The target is FMN-binding protein from Enterococcus, and the sequence shown may be only one domain of it: MLNPIVQDVLRHEGVVTIISEASNGYHVVNTWNSYMRAVDDTLYAPAAGMHSLEADIEENPHVLLTLGTREVEGLKGPGTGFHIQGNASFLTTGPLFEQMKAEYPFLSRVLKIDVTQVDQKI

The binder is a 70-residue minibinder, and the first working design is: NDDADKAVARAVRLGQKIQRETERNGFMGDTVKFKKSTSTLKDVILAARFFNLRNQGYSEDEAAEKIRDI

The two are predicted to dock like this:
């Protein structure tokens, strides 16, 4: 699911937008392509804020990400973009948390997304 | 198609809201709320795509054209 094109996109500068569902709406929070770490079909990112996302996923763990770059070839020419769906959670302890905390001392948690679907949109 | 035009217009307006609130609140803060009474999930997804395209350097017209493909 996290194919080579998605991994190529993450190596380019860009914004990753994360959408979560609340009882009466949606929240949108951003991070950077460069903060996203792909391991198999799981994404990880340092989190310092994201409190609304954290609250939302306690009731509904499903999230949708939008990301892309104009520097990677897409379906009809230069520039590509994806929708990624998955189930989100936060790590506050454990070996991965400690490894990422060393790399990103500002983080208070690690966002983990177990990817369920990847759709190339352009 | 009228429905696609309306969806694009909403996505542009809501994507601009994402931009303004991100600038106000900081990039990785709790940023933008959308109410279900005024916005569907599709509206929010299209708004996020618009915001992403603008941050990639596409013009407003280019970004709007790219999200019209629904």
């Amino acid at each position: 699911m996290l194919n080579p094109i998605v991994q190529d996109v993450l190596r380019h500068e860009g914004v990753v937008t994360i959408i979560s569902e609340a009882s009466n709406g949606y929240h949108v929070v951003n991070t950077w392509n460069s903060y996203m770490r792909a391991v198999d079909d799981t994404l990880y990112a340092p989190a310092a804020g994201m409190h609304s996302l954290e609250a939302d996923i306690e009731e509904n763990p499903h999230v949708l990400l939008t990301l892309g770059t104009r520097e990677v070839e897409g379906l009809k020419g230069p520039g590509t973009g994806f929708h990624i769906q998955g189930n989100a959670s936060f790590l506050t302890t454990g070996p991965l948390f400690e490894q990422m905390k060393a790399e990103y001392p500002f983080l208070s948690r690690v966002l983990k997304i177990d990817v369920t679907q990847v759709d190339q949109k352009i | 198609n009228d429905d696609a035009d309306k969806a694009v217009a909403r996505a542009v307006r809501l994507g601009q809201k994402i931009q303004r609130e991100t600038e106000r609140n900081g990039f990785m803060g709790d940023t933008v709320k959308f109410k279900k009474s005024t916005s569907t999930l599709k509206d929010v997804i299209l708004a996020a795509r618009f915001f992403n395209l603008r941050n990639q350097g596409y013009s407003e017209d280019e970004a709007a054209e790219k999200i019209r493909d629904i």

The structures here are computed models, and each effect on binding comes from a computer's assessment of the modelled interface, not from an experiment.

True or false: the double mutant V44P, Q56H strengthens binding to the target? False; binding is predicted to get weaker, so the working design stays as it was. Both positions are in the binder's helix 2. P44 still rests against the target's I19 and Y26, just as V44 does. Residue 56 changes more. Q56 lies along the target's G68, T69 and R70, while H56 turns to G14 and G68 and hydrogen-bonds to the backbone of V15 and G68. Elsewhere, the binder's K36 loses its backbone pairing with the target's N24. Proline fits poorly inside a helix, which may be part of the cost, but the two mutations came together and neither can be blamed alone.

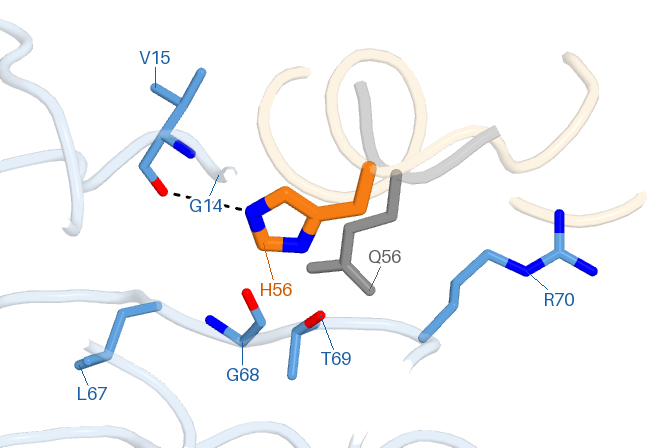
Q56H in close-up, with the old side chain in gray, the new one in orange and target residues including G14, V15, G68 and R70 in blue. Each close-up shows one of several predicted models, with close polar atoms joined by dashes; the discussion ignores those that don't recur across predictions.

Would ordering the K33Q mutant give me a better binder than I have now? No, an equivalent binder is predicted, and K33 stays in the working design. This residue is on the binder's strand 1, where the lysine lies against the target's H27. The glutamine does the same and gains no other partner. The mutation removes a positive charge, yet the prediction hardly moves, which suggests that the charge was doing little here.

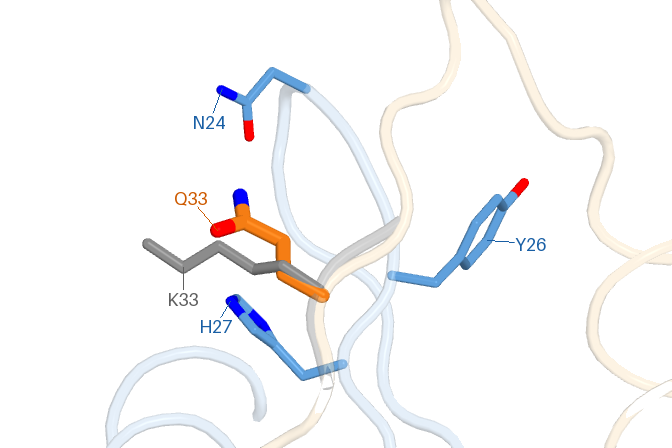
K33Q in close-up, with the target's N24, Y26 and H27.

Does the double mutant A48I, L53F bind the target less well than the working design? Yes, much less well, according to the prediction, and neither mutation is kept. Both residues are in helix 2. A48 sits against the target's T17 and T66; I48 reaches those two and also I19 and V28. L53 only grazes the target's I122, while F53 makes fuller contact with it. So both new side chains touch more of the target, and the design still suffers. Meanwhile the binder's I18 loses V28, R49 loses H83 and N52 loses its packing against T66. A plausible reading is that the added bulk pushes neighbouring residues out of place, though the pair doesn't show which mutation matters more.

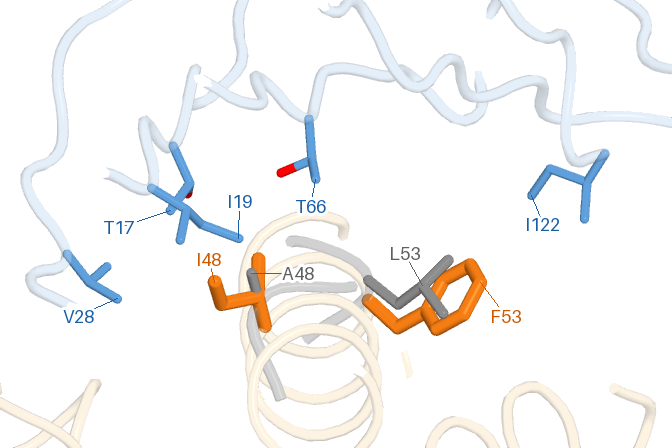
A48I and L53F in close-up, with the target's T17, I19, V28, T66 and I122.

Gain, loss or no change from L41V together with N55F? No change is predicted, so the working design keeps L41 and N55. Both are helix 2 residues. L41 packs against the target's Y26, and V41 does too, with its backbone also hydrogen-bonding to Y26. N55 rests on the target's V15, and F55 adds W32. Against these gains, the binder's D30 loses a hydrogen bond to the backbone of S52, and K36 loses its backbone pairing with N24. The gains and losses may simply offset each other.

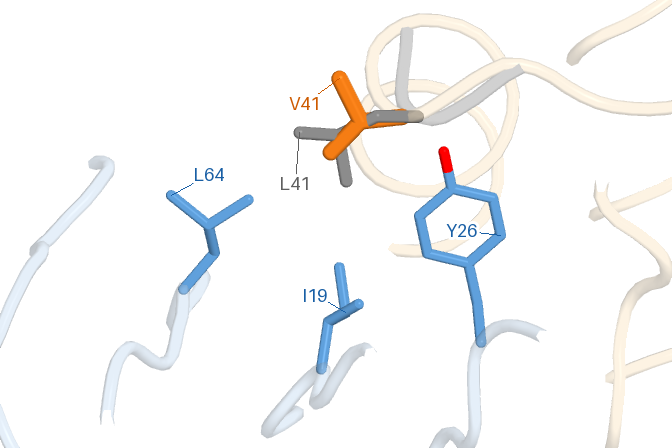
L41V in close-up, with the target's I19, Y26 and L64.

Should I expect K36E with F51V to leave binding to the target intact, or change it? Change it, and much for the worse, by prediction; the working design is untouched. K36 is in a loop just after strand 1. It forms a salt bridge with the target's E21, packs along N24, G25 and Y26, and pairs backbone to backbone with N24. E36 keeps only that backbone pairing. In helix 2, F51 packs on the target's N30, while the smaller V51 does little more than graze T17. Placing a negative charge near the target's own glutamate is a likely part of the damage, but the lost phenylalanine may share it.

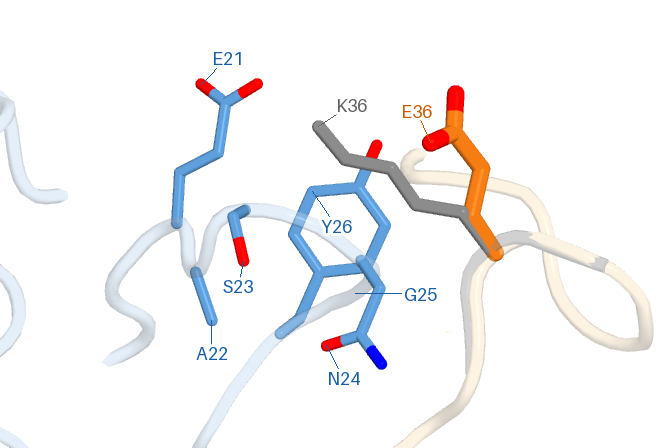
K36E in close-up, with target residues E21, N24, G25 and Y26 among those drawn.

Would it be possible for you to tell me how binding shifts, if at all, with the Q56A mutant? It is predicted to shift downward, and Q56 stays. Near the end of helix 2, the glutamine lies across the target's G68, T69 and R70. Alanine is left with only a slight touch on R70. Here the mutation stands alone, so the predicted loss belongs to this position. Alanine is probably too short, and has no polar group in its side chain to offer this stretch of the target.

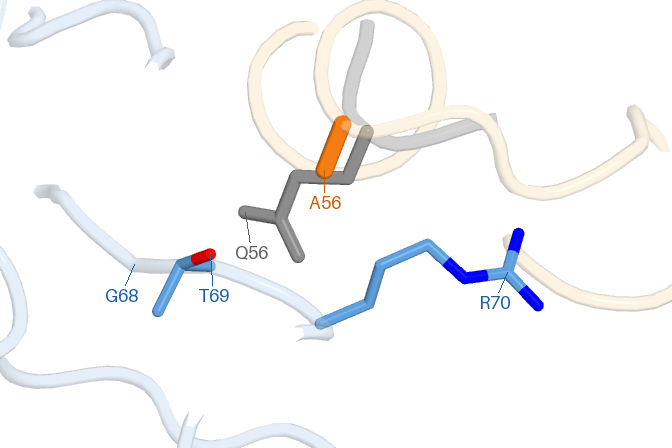
Q56A in close-up, with the target's G68, T69 and R70.

True or false: L53I strengthens binding to the target? False; weaker binding is predicted, and the working design keeps its leucine. L53, in helix 2, makes only light contact with the target's I122, and I53 makes no lasting contact at all. Other parts of the binder shift too: F34 gains packing on Y26, and L41's backbone gains a hydrogen bond to Y26, while K36 loses both its packing on N24 and its backbone pairing there. Leucine and isoleucine are equally greasy and the same size, so the difference presumably lies in their shape. The contacts explain the result only in part.

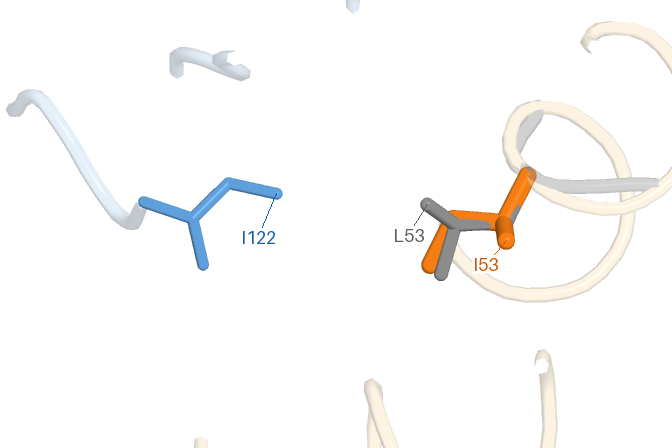
L53I in close-up, with the target's I122.

Would ordering the F27P mutant give me a better binder than I have now? No, the prediction is for an equivalent binder, and F27 is kept. F27 is in the loop before strand 1, where its ring packs against the target's V15, N30, T31 and W32. P27 holds on to N30 and W32 only, and the binder's D30 loses a hydrogen bond to the backbone of S52. Losing that much contact would seem costly, yet the prediction hardly changes. The contacts alone don't say why.

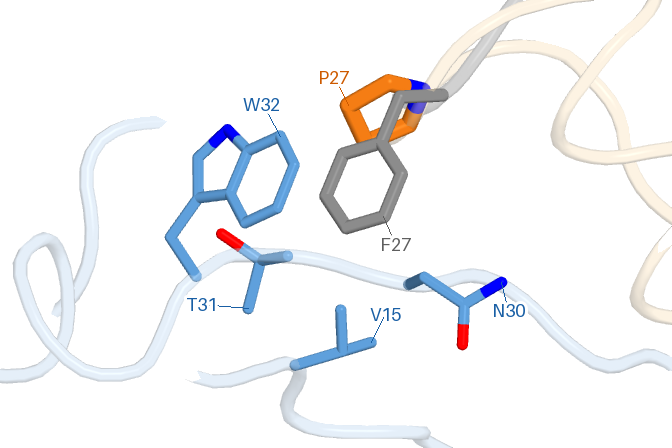
F27P in close-up, with the target's V15, N30, T31 and W32.

Does the K33F mutant bind the target less well than the working design? No, it is predicted to bind better, and F33 is carried forward into the working design. At this strand 1 position, lysine touches only the target's H27. Phenylalanine spreads over N24, G25, Y26 and H27. Glutamine at the same position covered no more than lysine did and brought no predicted benefit. The likely difference is the broad, greasy aromatic ring, which can lie against the target's own aromatic residues there.

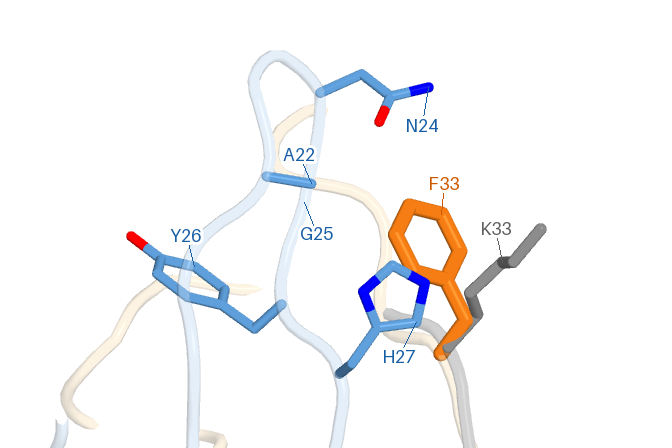
K33F in close-up, with target residues N24, G25, Y26 and H27 among those drawn.

Gain, loss or no change from I45T together with R49M? A gain is predicted, and both mutations join F33 in the working design. The two residues are in helix 2. I45 packs on the target's L64; T45 keeps that contact and adds H83. R49 hydrogen-bonds to the backbone of L67 and F82 and packs on G81. M49 gives up those hydrogen bonds and instead packs on T66, G81, H83, K121 and I122. One plausible reason is that an uncharged side chain sits more easily beside the target's positively charged K121 than arginine does. How the benefit divides between the two mutations remains open.

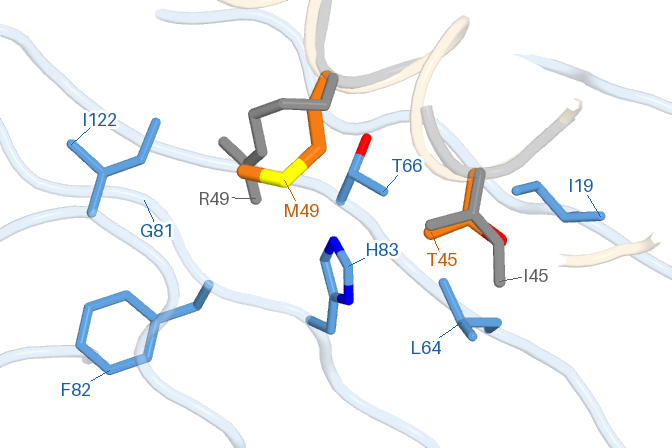
I45T and R49M in close-up, with target residues L64, T66, G81, H83 and I122 among those drawn.

Should I expect F51M with I70E to leave binding to the target intact, or change it? Change it, and much for the worse, by prediction, so neither is carried forward. In helix 2, F51 packs on the target's T17 and N30, while M51 has no lasting contact with the target. In the loop near the binder's end, I70 packs on K121 and I122. E70 gains a salt bridge with K121 but no longer covers I122. The new salt bridge evidently doesn't rescue the design. Losing the aromatic ring at 51 is one possible cause, though the two mutations aren't separated.

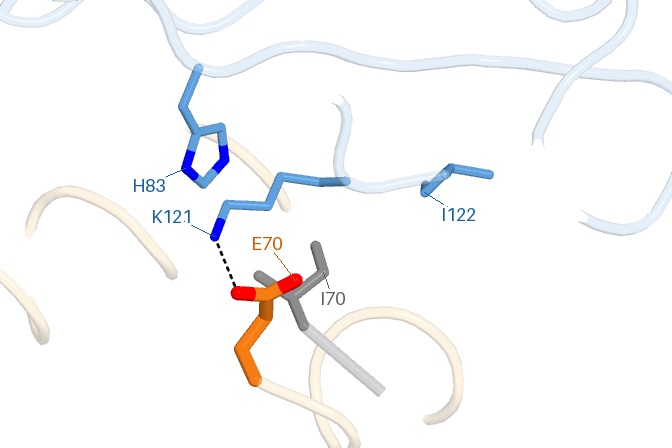
I70E in close-up, with the target's H83, K121 and I122.

Would it be possible for you to tell me how binding shifts, if at all, with the L41F mutant? By prediction it doesn't shift, and L41 stays in the working design. The helix 2 leucine packs on the target's Y26. The larger phenylalanine reaches I19 and L64 as well. Nearby, the binder's T31 exchanges a hydrogen bond to the backbone of V28 for packing on V28 and V29. The extra contact buys nothing in the prediction, perhaps because leucine already covers what matters at this spot.

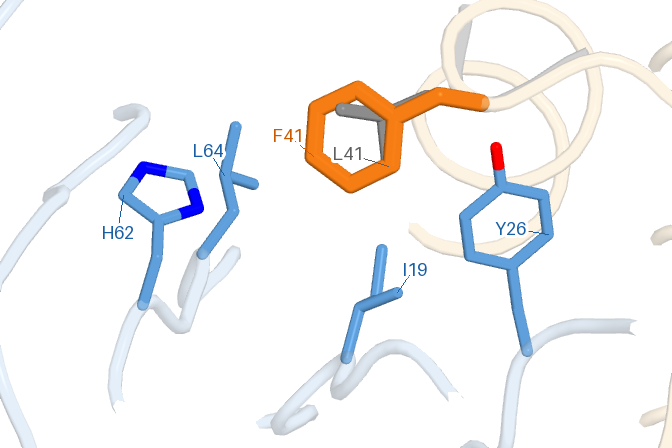
L41F in close-up, with target residues I19, Y26 and L64 among those drawn.

True or false: F27Y strengthens binding to the target? False; binding is predicted to be essentially unchanged, and F27 remains. In the loop before strand 1, the phenylalanine packs on the target's V15, N30, T31 and W32, whereas the tyrosine keeps only V15 and W32. Tyrosine is still aromatic, with a polar hydroxyl added. As with proline here, some contact disappears without a predicted penalty, so this position looks forgiving.

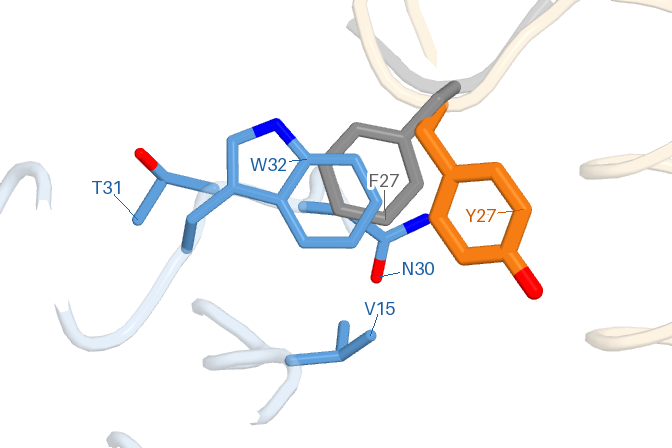
F27Y in close-up, with the target's V15, N30, T31 and W32.

Would ordering the D69S, I70V double mutant give me a better binder than I have now? No, an equivalent binder is expected, and the working design keeps D69 and I70. These residues are at the far end of the binder. D69, in helix 3, forms a salt bridge with the target's K76, and S69 has no lasting contact. I70 packs on K121 and I122, and V70 keeps only K121. The binder's L53 and K66 also lose I122. With so much lost at so little predicted cost, the contacts at this edge probably add little.

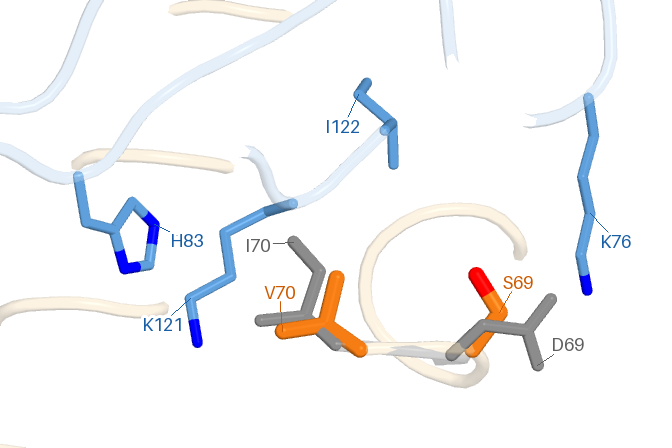
D69S and I70V in close-up, with the target's K76, H83, K121 and I122.

Does the Q56E mutant bind the target less well than the working design? No, it is predicted to bind just as well, and without a gain Q56 stays. In the working design, the helix 2 glutamine hydrogen-bonds to the backbone of the target's G68 and packs on T69. Glutamate still packs on T69 but hydrogen-bonds to the backbone of R70 instead. The binder's N52 loses a hydrogen bond to the backbone of L67. Glutamate is about as long as glutamine and also polar, which may be why it is tolerated where alanine was not.

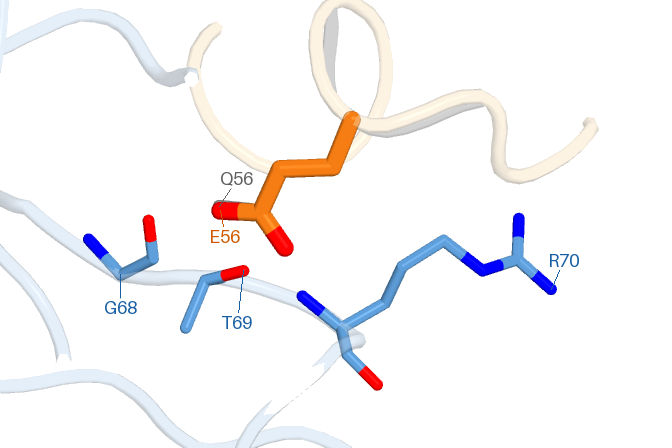
Q56E in close-up, with the target's G68, T69 and R70.

Gain, loss or no change from Q56Y together with Y58I? A loss is predicted, and the working design keeps both original residues. Y56 makes plenty of contact: it packs on the target's G68, T69 and R70, and its side chain hydrogen-bonds to the backbone of G68 and T69. In the loop after helix 2, however, Y58 packs on R70 and I58 reaches nothing. Hydrogen bonds from K36 to S23, from N52 to L67 and from G57 to R70 disappear as well. The larger residue at 56 may disturb its neighbours, or the lost tyrosine at 58 may matter; the pair can't settle it.

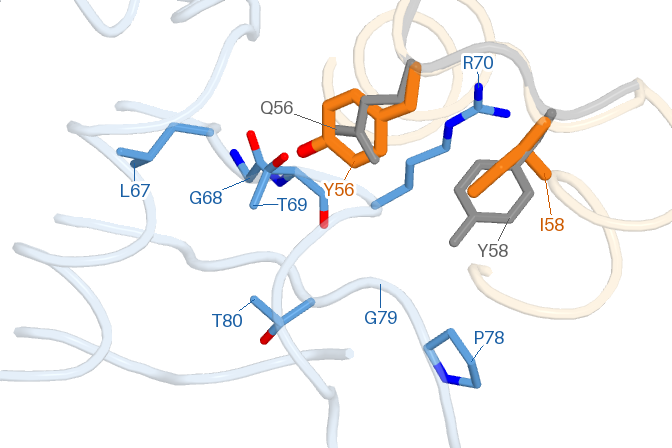
Q56Y and Y58I in close-up, with target residues G68, T69, R70 and P78 among those drawn.

Should I expect M49S to leave binding to the target intact, or change it? Leave it intact, by prediction; M49 is kept. In helix 2, the methionine packs on the target's T66, G81, H83, K121 and I122. The small serine replaces all that with a single hydrogen bond to H83, and the binder's K66 loses I122. So methionine's wide reach doesn't seem to be essential. That fits the idea that removing arginine's charge matters more here than what replaces it, though T45 may equally be behind the earlier gain.

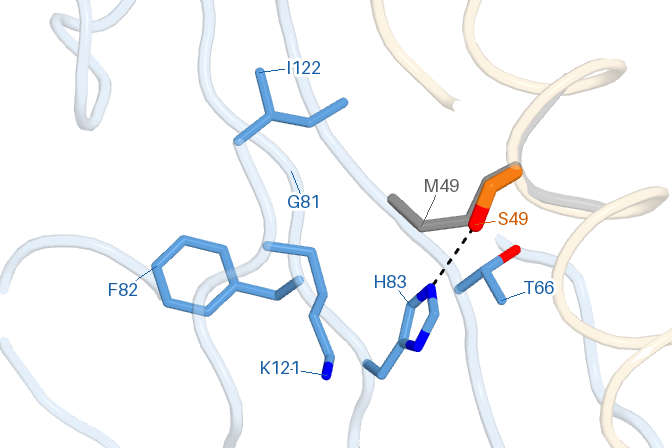
M49S in close-up, with target residues T66, G81, H83, K121 and I122 among those drawn.

Would it be possible for you to tell me how binding shifts, if at all, with the F27D mutant? It isn't predicted to shift, and F27 stays. The phenylalanine's contacts with the target's V15, N30, T31 and W32 all vanish, since D27 holds on to nothing. Next to it, the binder's M28 moves onto N30 and W32. That may make up for part of the loss, as a greasy side chain again covers some of the surface that the ring leaves.

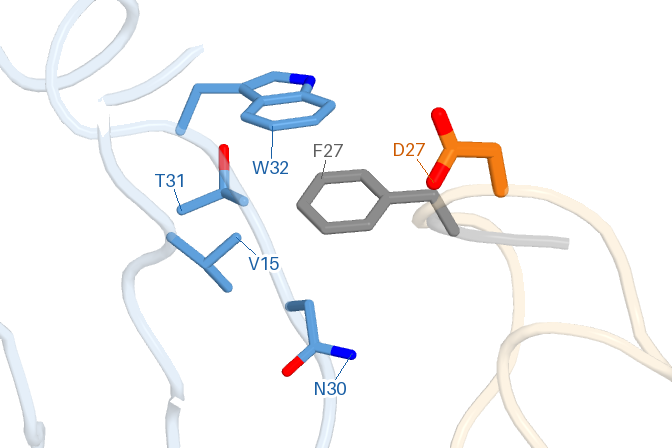
F27D in close-up, with the target's V15, N30, T31 and W32.

True or false: A48V strengthens binding to the target? False; weaker binding is predicted, and A48 is retained. The helix 2 alanine packs on the target's T17 and T66. Valine adds I19 and V28, and N52 even gains hydrogen bonds to T17 and the backbone of T66. But T45 loses H83, and M49 loses G81 and I122. The likely reason is size: even a modest increase at this position seems to disturb the residues around it.

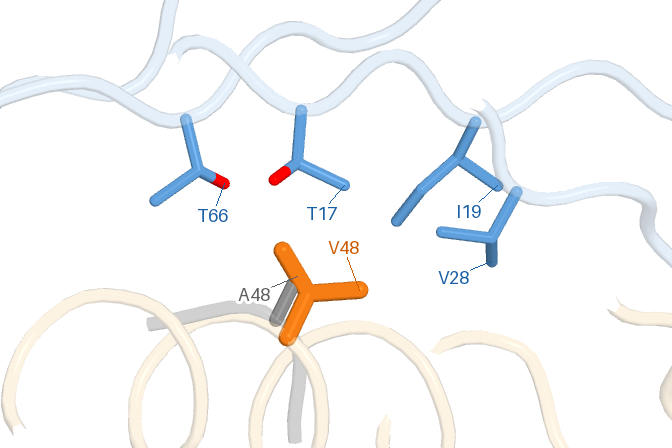
A48V in close-up, with the target's T17, I19, V28 and T66.

The best design overall is the starting one with K33F, I45T and R49M, and it is predicted to bind much better than the start: NDDADKAVARAVRLGQKIQRETERNGFMGDTVFFKKSTSTLKDVTLAAMFFNLRNQGYSEDEAAEKIRDI

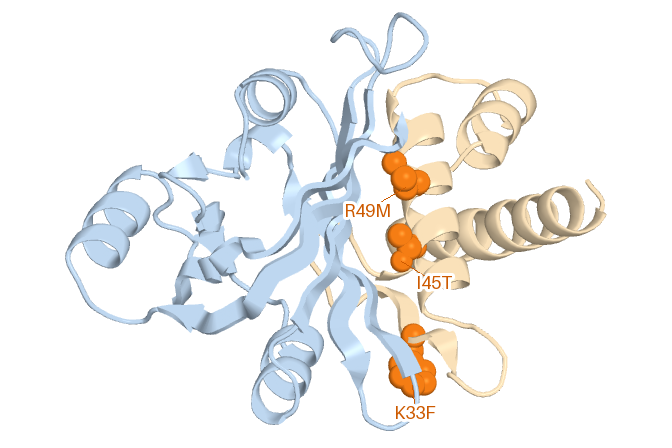
The whole final complex, with the target in pale blue, the binder in pale orange and the side chains that differ from the start as orange spheres.

What does this target want from a binder, as far as the predictions go? Along strand 1, they favor an aromatic residue at 33, where phenylalanine covers the target's N24 to H27 and lysine or glutamine touches only H27. Just beyond, a positive charge at 36 suits the target's E21; the reversed charge fared badly, though only alongside a change at 51.

Helix 2 carries much of the rest. Position 48 calls for something as small as alanine, since valine is predicted to weaken binding and isoleucine was part of a much worse pair. At 53, leucine is favored over isoleucine. At 56, a polar side chain of glutamine's length works, and glutamate matches it; alanine is worse, and histidine and tyrosine appeared only in weaker pairs. Phenylalanine at 51 looks worth keeping, but both replacements were tested with a second mutation. Threonine at 45 and an uncharged residue at 49 came with a gain that can't be divided between them.

Other positions are more forgiving. Residue 27 accepts proline, tyrosine or aspartate with little predicted effect, and 41 accepts phenylalanine, or valine when paired with N55F. Serine at 69 and valine at 70 are tolerated together.

The main things to avoid are added bulk at 48, a negative charge facing E21, and judging a mutation by how many target residues it touches. Several mutants here gained contacts and were still predicted to bind no better, or worse.